The target is the lichenan-specific phosphotransferase enzyme IIB component: MKRIVLACAAGMSTSMVVTRMEKEAAARGLAFQIYAIPEQNLREELQNYGNEVVVVLLGPQVRFKLEENRKLTDSYQLPIAVIDTVAYGTLNGAKVLDQALALIH

The starting design is a 71-residue minibinder: PPNSYVIQEGDVDAFVFYDEEKNGIYIDVFRDNDPLGLHLEIPLDKKDEEMIKKAVELAKEIVKIVYEKLQ

Structure prediction before any mutation:
């Protein structure tokens, strides 16, 4: 199953965004595994599951780590982007899902 | 009132949201190009809309201070 990985700040409650994305994906009939990890765990996650990952989204709180993580995702030929700040903060799962899907092309 | 808010001043952002499962208010304040971040958790016994409004006003003041101090 294709994976959408949200790499966010440790201790942040990103699960609410993931839940909203899962509901929206189900309503659209899309089959993705959507989940969040601490940003510092991204290297290990891609080592374990990188062949199933289709996109990485960074939480806005760790935006300053985008270029560091881009070097990593480039080695897996995976797109990476920072989640839209307003969409994240307002728990707009549909908009975050749209952002992820636009990157997979 | 909504369960989640976004407050922005220049390159400083804040989130305020209420987690219904944990009965807590979460405030995050962060800046685009700075690893400095503030995270506050306010535990509640139950959903408290007046406390949520106070947390939003607090976040607005924090954002102003961070923006002004770091100019």
């Amino acid at each position: 199953m294709k994976r959408i990985v949200l790499a966010c700040a440790a201790g942040m409650s990103t699960s609410m965004v993931v839940t909203r994305m899962e509901k929206e994906a189900a309503a659209r009939g899309l089959a993705f595994q959507i989940y969040a990890i601490p940003e510092q765990n991204l290297r290990e996650e891609l080592q374990n599951y990188g062949n199933e990952v289709v996109v990485v989204l960074l939480g806005p709180q760790v935006r300053f780590k985008l270029e560091e993580n881009r070097k990593l995702t480039d080695s897996y030929q995976l797109p990476i982007a920072v989640i839209d700040t307003v969409a994240y903060g307002t728990l707009n799962g549909a908009k975050v899902l749209d952002q992820a899907l636009a990157l997979i092309h | 009132p909504p369960n989640s808010y976004v407050i922005q001043e220049g390159d400083v952002d804040a989130f305020v949201f209420y987690d219904e499962e944990k009965n807590g208010i979460y405030i995050d304040v962060f800046r685009d190009n700075d690893p400095l971040g503030l995270h506050l958790e306010i535990p509640l016994d139950k959903k408290d809309e007046e406390m949520i409004k106070k947390a939003v006003e607090l976040a607005k003041e924090i954002v102003k201070i961070v923006y002004e101090k770091l100019q």

The binder lays its β-strands across a site built from helices and loops. The target's Met12, Ser13 and Met16 form one helical patch, the stretch from Thr85 to Leu91 forms another that runs into a loop, and a separate loop presents Pro60, Gln61, Arg63 and Phe64. All structures and binding outcomes here come from computed models of the complex, not from measurements. Each variant is made from the best design so far, the incumbent, and compared with it.

The first swap is Ser4→His, in the binder's first strand, where serine rests against the target's Thr90 and Leu91. After it, the binder is predicted to hold the target more loosely than the starting design does. The variant cannot be placed reliably, but a plausible reason is that a histidine ring is too bulky here. Ser4 stays.

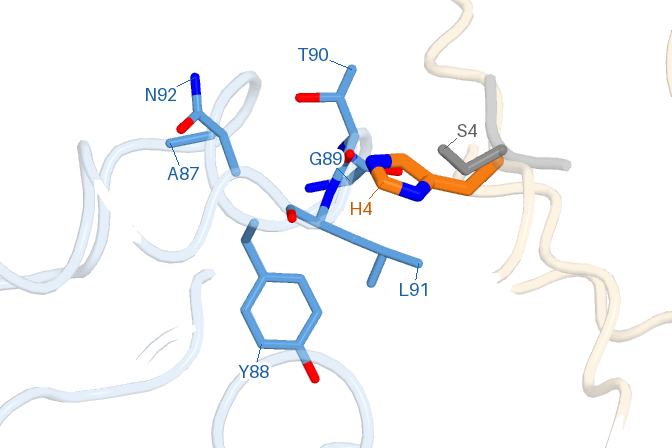
Ser4→His laid onto the earlier pose, with the old side chain gray, the new one orange, and target residues including Gly89, Thr90 and Leu91 blue. In every panel, a dashed line is a polar contact in that particular model; the discussion ignores those that don't recur across predictions.

Gly24→Lys and Gly37→Leu come together, in the third and fourth strands, where neither glycine keeps contact with the target. Predicted affinity improves, and the pair enters the incumbent. Neither new side chain touches the target steadily, and the binder's Asp32 stops packing against the target's Arg63, so contacts do not explain the gain. Replacing flexible glycines may steady the strands, though neither swap can be credited alone.

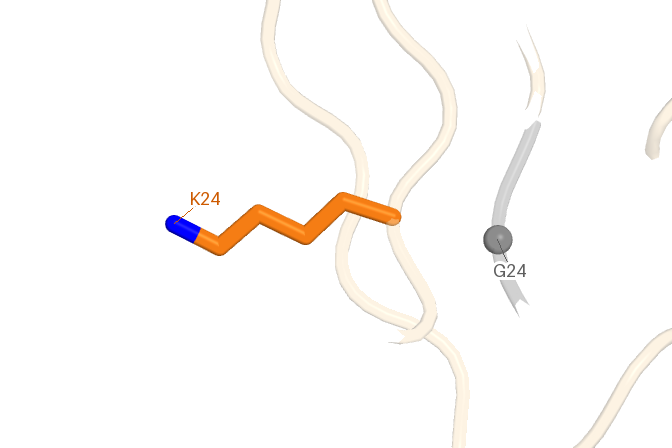
Gly24→Lys, with no target residue near enough to be drawn.

Phe30→Tyr adds a hydroxyl to a third-strand ring that lies against the target's Pro60, Gln61 and Arg63. Its effect is to weaken modelled binding greatly, and phenylalanine remains. No dependable bound arrangement emerges; perhaps the hydroxyl finds neither room nor a hydrogen-bond partner.

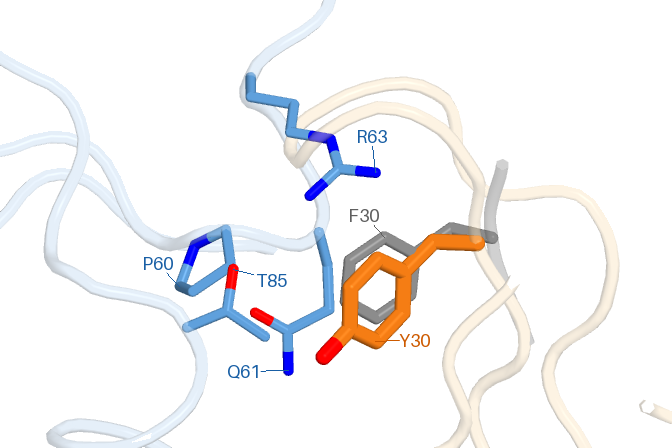
Phe30→Tyr laid onto the earlier pose, beside the target's Pro60, Gln61, Arg63 and Thr85.

Tyr26→Leu, also in the third strand, replaces a ring that only grazes the target's Gly11. With leucine, the binder is expected to grip more tightly than the incumbent, and the swap is carried forward. Leu26 packs against the target's Ser13, suggesting that a shorter, branched side chain fits this surface better.

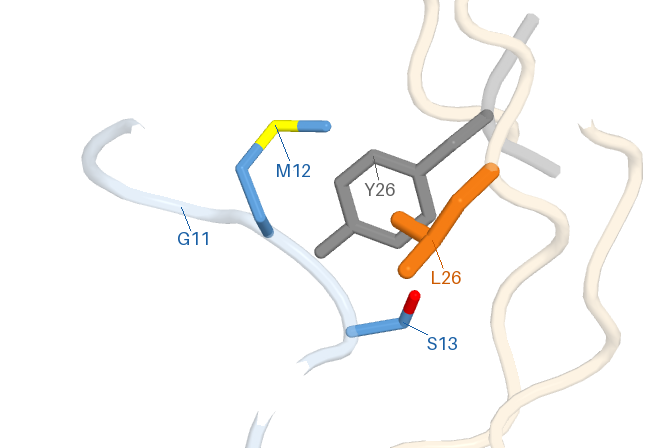
Tyr26→Leu beside the target's Gly11, Met12 and Ser13.

Asp28→Asn alters a third-strand residue that touches and hydrogen-bonds to the target's Gln61. Computed affinity falls far below the incumbent's, so Asp28 is kept. The variant's placement is uncertain. Since asparagine is nearly the same size, the likely loss is chemical: the charge disappears, and a hydrogen-bond acceptor becomes a donor.

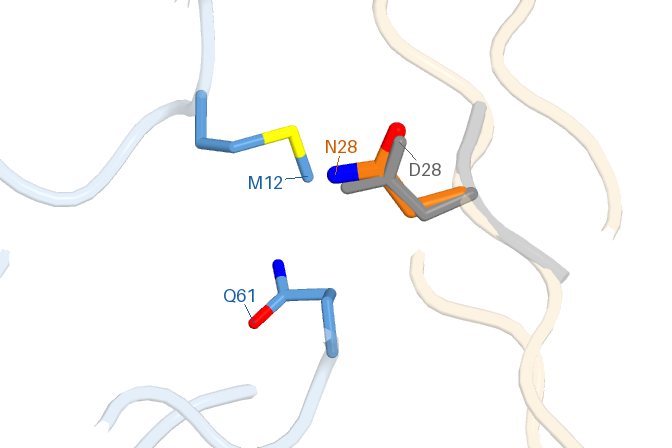
Asp28→Asn laid onto the earlier pose, near the target's Met12 and Gln61.

Phe30→Glu puts an acid in place of the ring that meets the target's Pro60, Gln61 and Arg63. This severely weakens predicted binding and is set aside. The model settles on no clear complex. Glutamate could in principle pair with the arginine, but that probably cannot repay the loss of nonpolar packing.

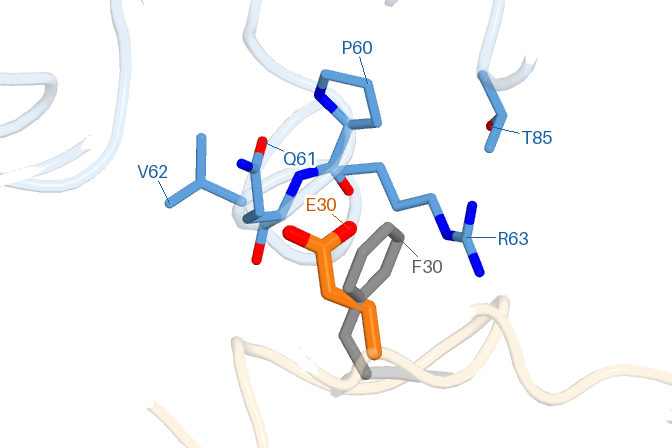
Phe30→Glu laid onto the earlier pose, near the target's Pro60, Gln61 and Arg63.

The next variant combines Phe15→Tyr with Phe30→Tyr. Phe15, in the binder's second strand, contacts the target's Pro60, Gln61, Thr85, Tyr88 and Gly89, sharing the first two with Phe30. After both swaps, the modelled hold is far looser than the incumbent's, and neither is kept. There is no trustworthy pose to inspect. Because Phe30→Tyr is already very damaging alone, this says little about tyrosine at position 15.

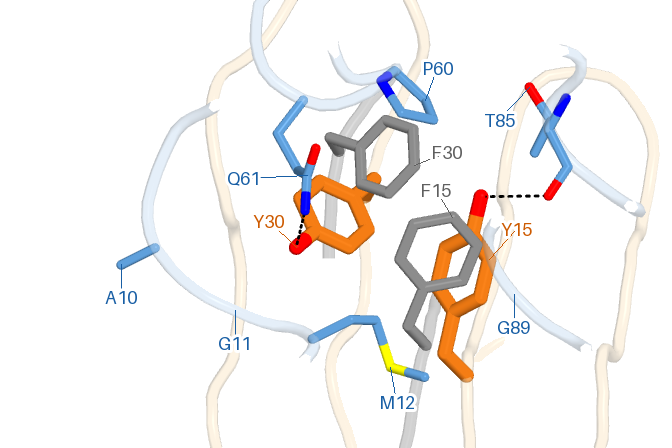
Phe15→Tyr and Phe30→Tyr, with target residues including Pro60, Gln61, Thr85 and Gly89.

Phe30→Leu trades the ring beside the target's Pro60, Gln61 and Arg63 for a smaller hydrocarbon. Predicted affinity is about level with the incumbent's, which therefore stands. Leucine reaches the same target residues. Taken with tyrosine and glutamate, this suggests that the position needs a nonpolar side chain but not necessarily an aromatic one.

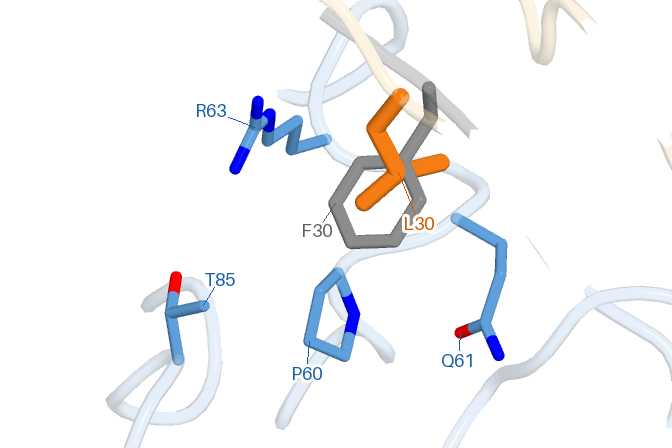
Phe30→Leu beside the target's Pro60, Gln61, Arg63 and Thr85.

Phe15→Lys is paired with Glu41→Asp. The phenylalanine spans the target's Pro60 loop and Tyr88 helix, while the fourth-strand glutamate just brushes the target's Gly11. Together the swaps sharply weaken computed binding, and both are dropped. The binder has no well-defined position on the target. Burying a charge where the ring sat is the likelier cause, although the two effects are not separated.

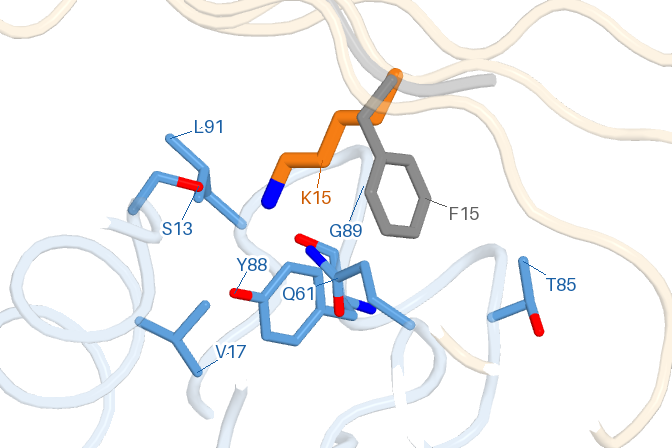
Phe15→Lys laid onto the earlier pose, among target residues including Gln61, Thr85, Tyr88 and Gly89.

Asp19→Tyr changes a second-strand residue that, in the incumbent, scarcely reaches the target's Met16. The binder is now predicted to hold on more tightly, making this variant the incumbent. Tyr19 lies against the target's Met12 and Met16, and the binder's Glu41 also gains contact with Met12. Methionines pack well against aromatic rings, so this patch probably suits tyrosine better than a short, charged side chain.

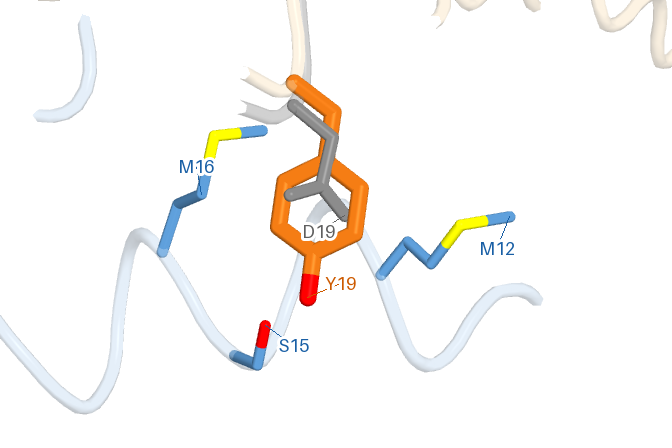
Asp19→Tyr beside the target's Met12, Ser15 and Met16.

Asp34→Pro falls in a binder loop, where aspartate makes only glancing contact with the target's Phe64. Modelled affinity rises above the incumbent's, and the proline is adopted. It has no lasting target contact itself, but other contacts shift. The binder's Asp32 now packs against the target's Arg63 and Phe64, and its Leu37 replaces its Leu36 against the target's Gln61. Meanwhile Arg63 loses a backbone hydrogen bond with the binder's Asp11 and its contact with the binder's Phe30. Proline may help indirectly, by stiffening the loop in a favorable shape.

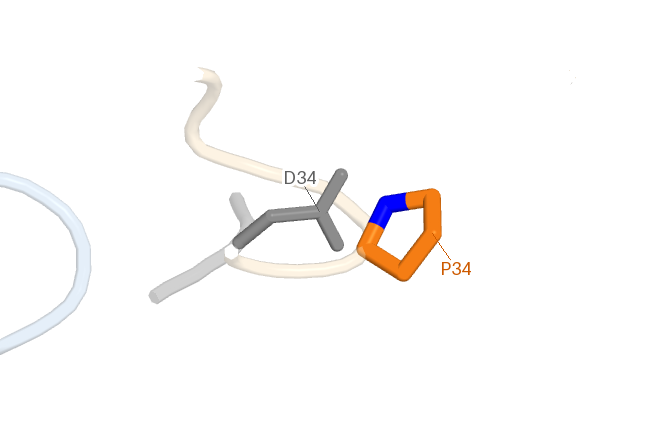
Asp34→Pro, with no target residue close enough to appear.

Lys22→Phe replaces a loop residue that lightly touches the target's Met12. The swap leaves predicted binding essentially as it is, and Lys22 stays. The ring makes no consistent contact, so its added nonpolar surface apparently goes unused.

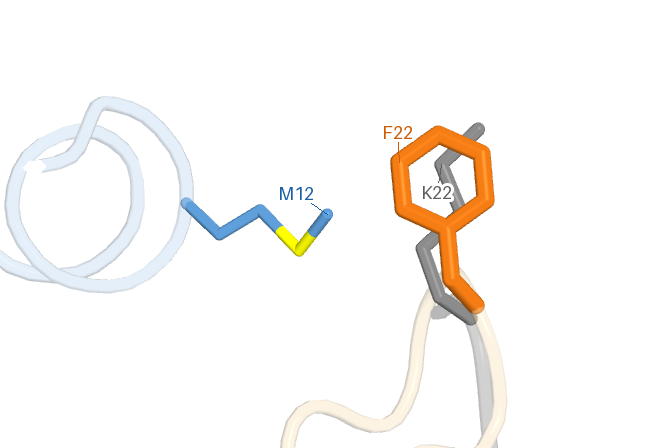
Lys22→Phe near the target's Met12.

Val6→His changes a first-strand residue seated against the target's Gly89. Afterward, the binder's expected grip is looser than the incumbent's, so valine is retained. Histidine contacts the target's Thr85 instead. Glycine allows a close approach to the target's backbone, which compact valine probably uses better than a larger, polar ring.

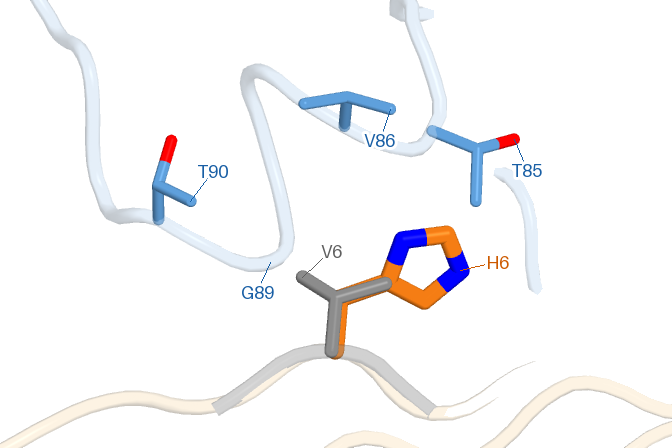
Val6→His beside the target's Thr85, Val86, Gly89 and Thr90.

Phe17→Ile comes with Asp28→Ala. The second-strand phenylalanine touches the target's Ser13, Met16, Tyr88, Gly89 and Leu91, and the aspartate hydrogen-bonds to its Gln61. Predicted affinity declines steeply, leaving the incumbent in place. Ile17 keeps only Leu91, and Ala28 has no steady partner. The binder's Phe15 also loses the target's Pro60 and Thr85, and its Tyr19 loses Met12. The smaller side chains seem to unsettle the wider interface, though their shares of the loss are unknown.

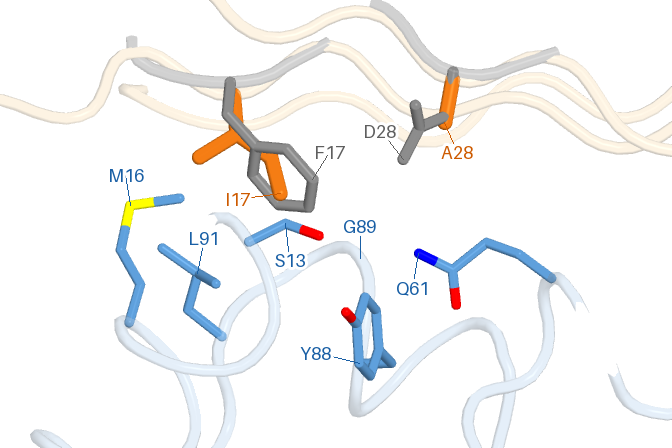
Phe17→Ile and Asp28→Ala, with the target's Ser13, Met16, Gln61, Tyr88, Gly89 and Leu91.

Asp13→Gln and Phe17→Leu both lie in the second strand. The aspartate forms a salt bridge with the target's Arg63 and touches its Thr85, while the phenylalanine bridges the two helical patches. The pair greatly weakens modelled binding and is not kept. Gln13 makes only a hydrogen bond to Arg63. Leu17 retains the target's Ser13, Met16 and Leu91 but misses Tyr88 and Gly89, and the binder's Asp32 parts from the target's Phe64. Leucine's shorter reach is a plausible cause, but it is not tested alone.

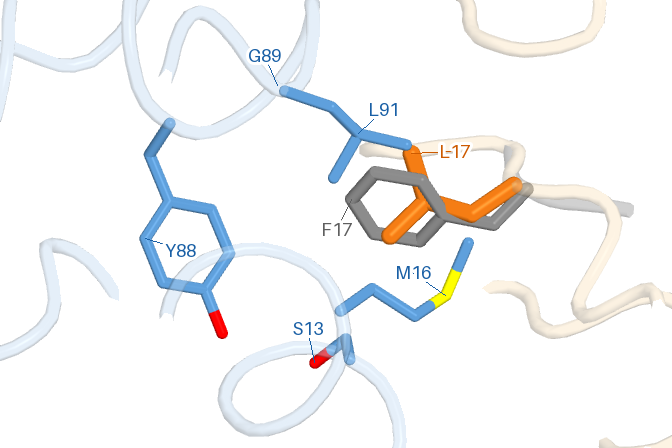
Phe17→Leu among the target's Ser13, Met16, Tyr88, Gly89 and Leu91.

Asp13→Tyr changes just the acid that pairs with the target's Arg63 and touches its Thr85. With this swap, the binder is predicted to hold on about as tightly as the incumbent, so Asp13 stays. Tyrosine keeps the Thr85 contact without the salt bridge, and the binder's Asp32 again loses the target's Phe64. Both interactions therefore look dispensable, which points toward Phe17→Leu in the previous variant without proving it responsible.

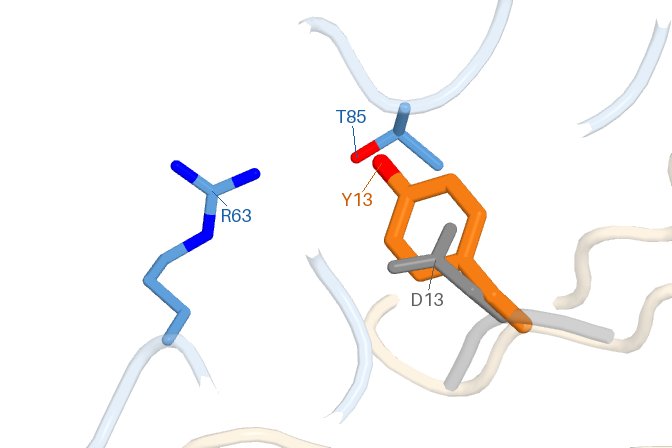
Asp13→Tyr beside the target's Arg63 and Thr85.

The best design overall carries Asp19→Tyr, Gly24→Lys, Tyr26→Leu, Asp34→Pro and Gly37→Leu. Its predicted binding is far better than the starting design's, and its interface is modelled with confidence.

Its sequence is: PPNSYVIQEGDVDAFVFYYEEKNKILIDVFRDNPPLLLHLEIPLDKKDEEMIKKAVELAKEIVKIVYEKLQ

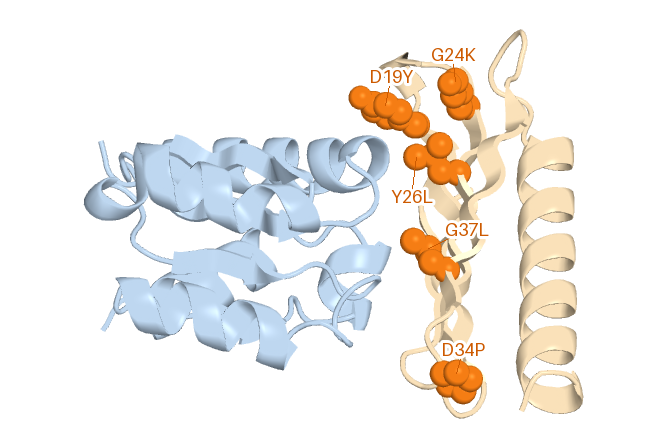
The whole final complex, with the target pale blue, the binder pale orange, and side chains that differ from the start as orange spheres.

Against this target, the predictions favor a sheet with a nonpolar center. The binder's Phe15 spans the target's Pro60 loop and Tyr88 helix, and its Phe17 links the helical patches; both appear to need their rings, though each is changed only alongside another swap. Binder position 30 takes phenylalanine or leucine against the target's Pro60 and Gln61, and position 28 favors aspartate as Gln61's hydrogen-bond partner. The binder's Tyr19 and Leu26 cover the target's Met12, Ser13 and Met16, while its small Ser4 and Val6 suit the surface around the target's Gly89.

The models also favor the binder's Pro34 and the Lys24 and Leu37 pair, possibly for stiffness, and they tolerate aromatic replacements at positions 13 and 22 without gain. They argue against histidine at binder positions 4 and 6, a hydroxyl or negative charge at 30, and even the close substitution of asparagine for aspartate at 28.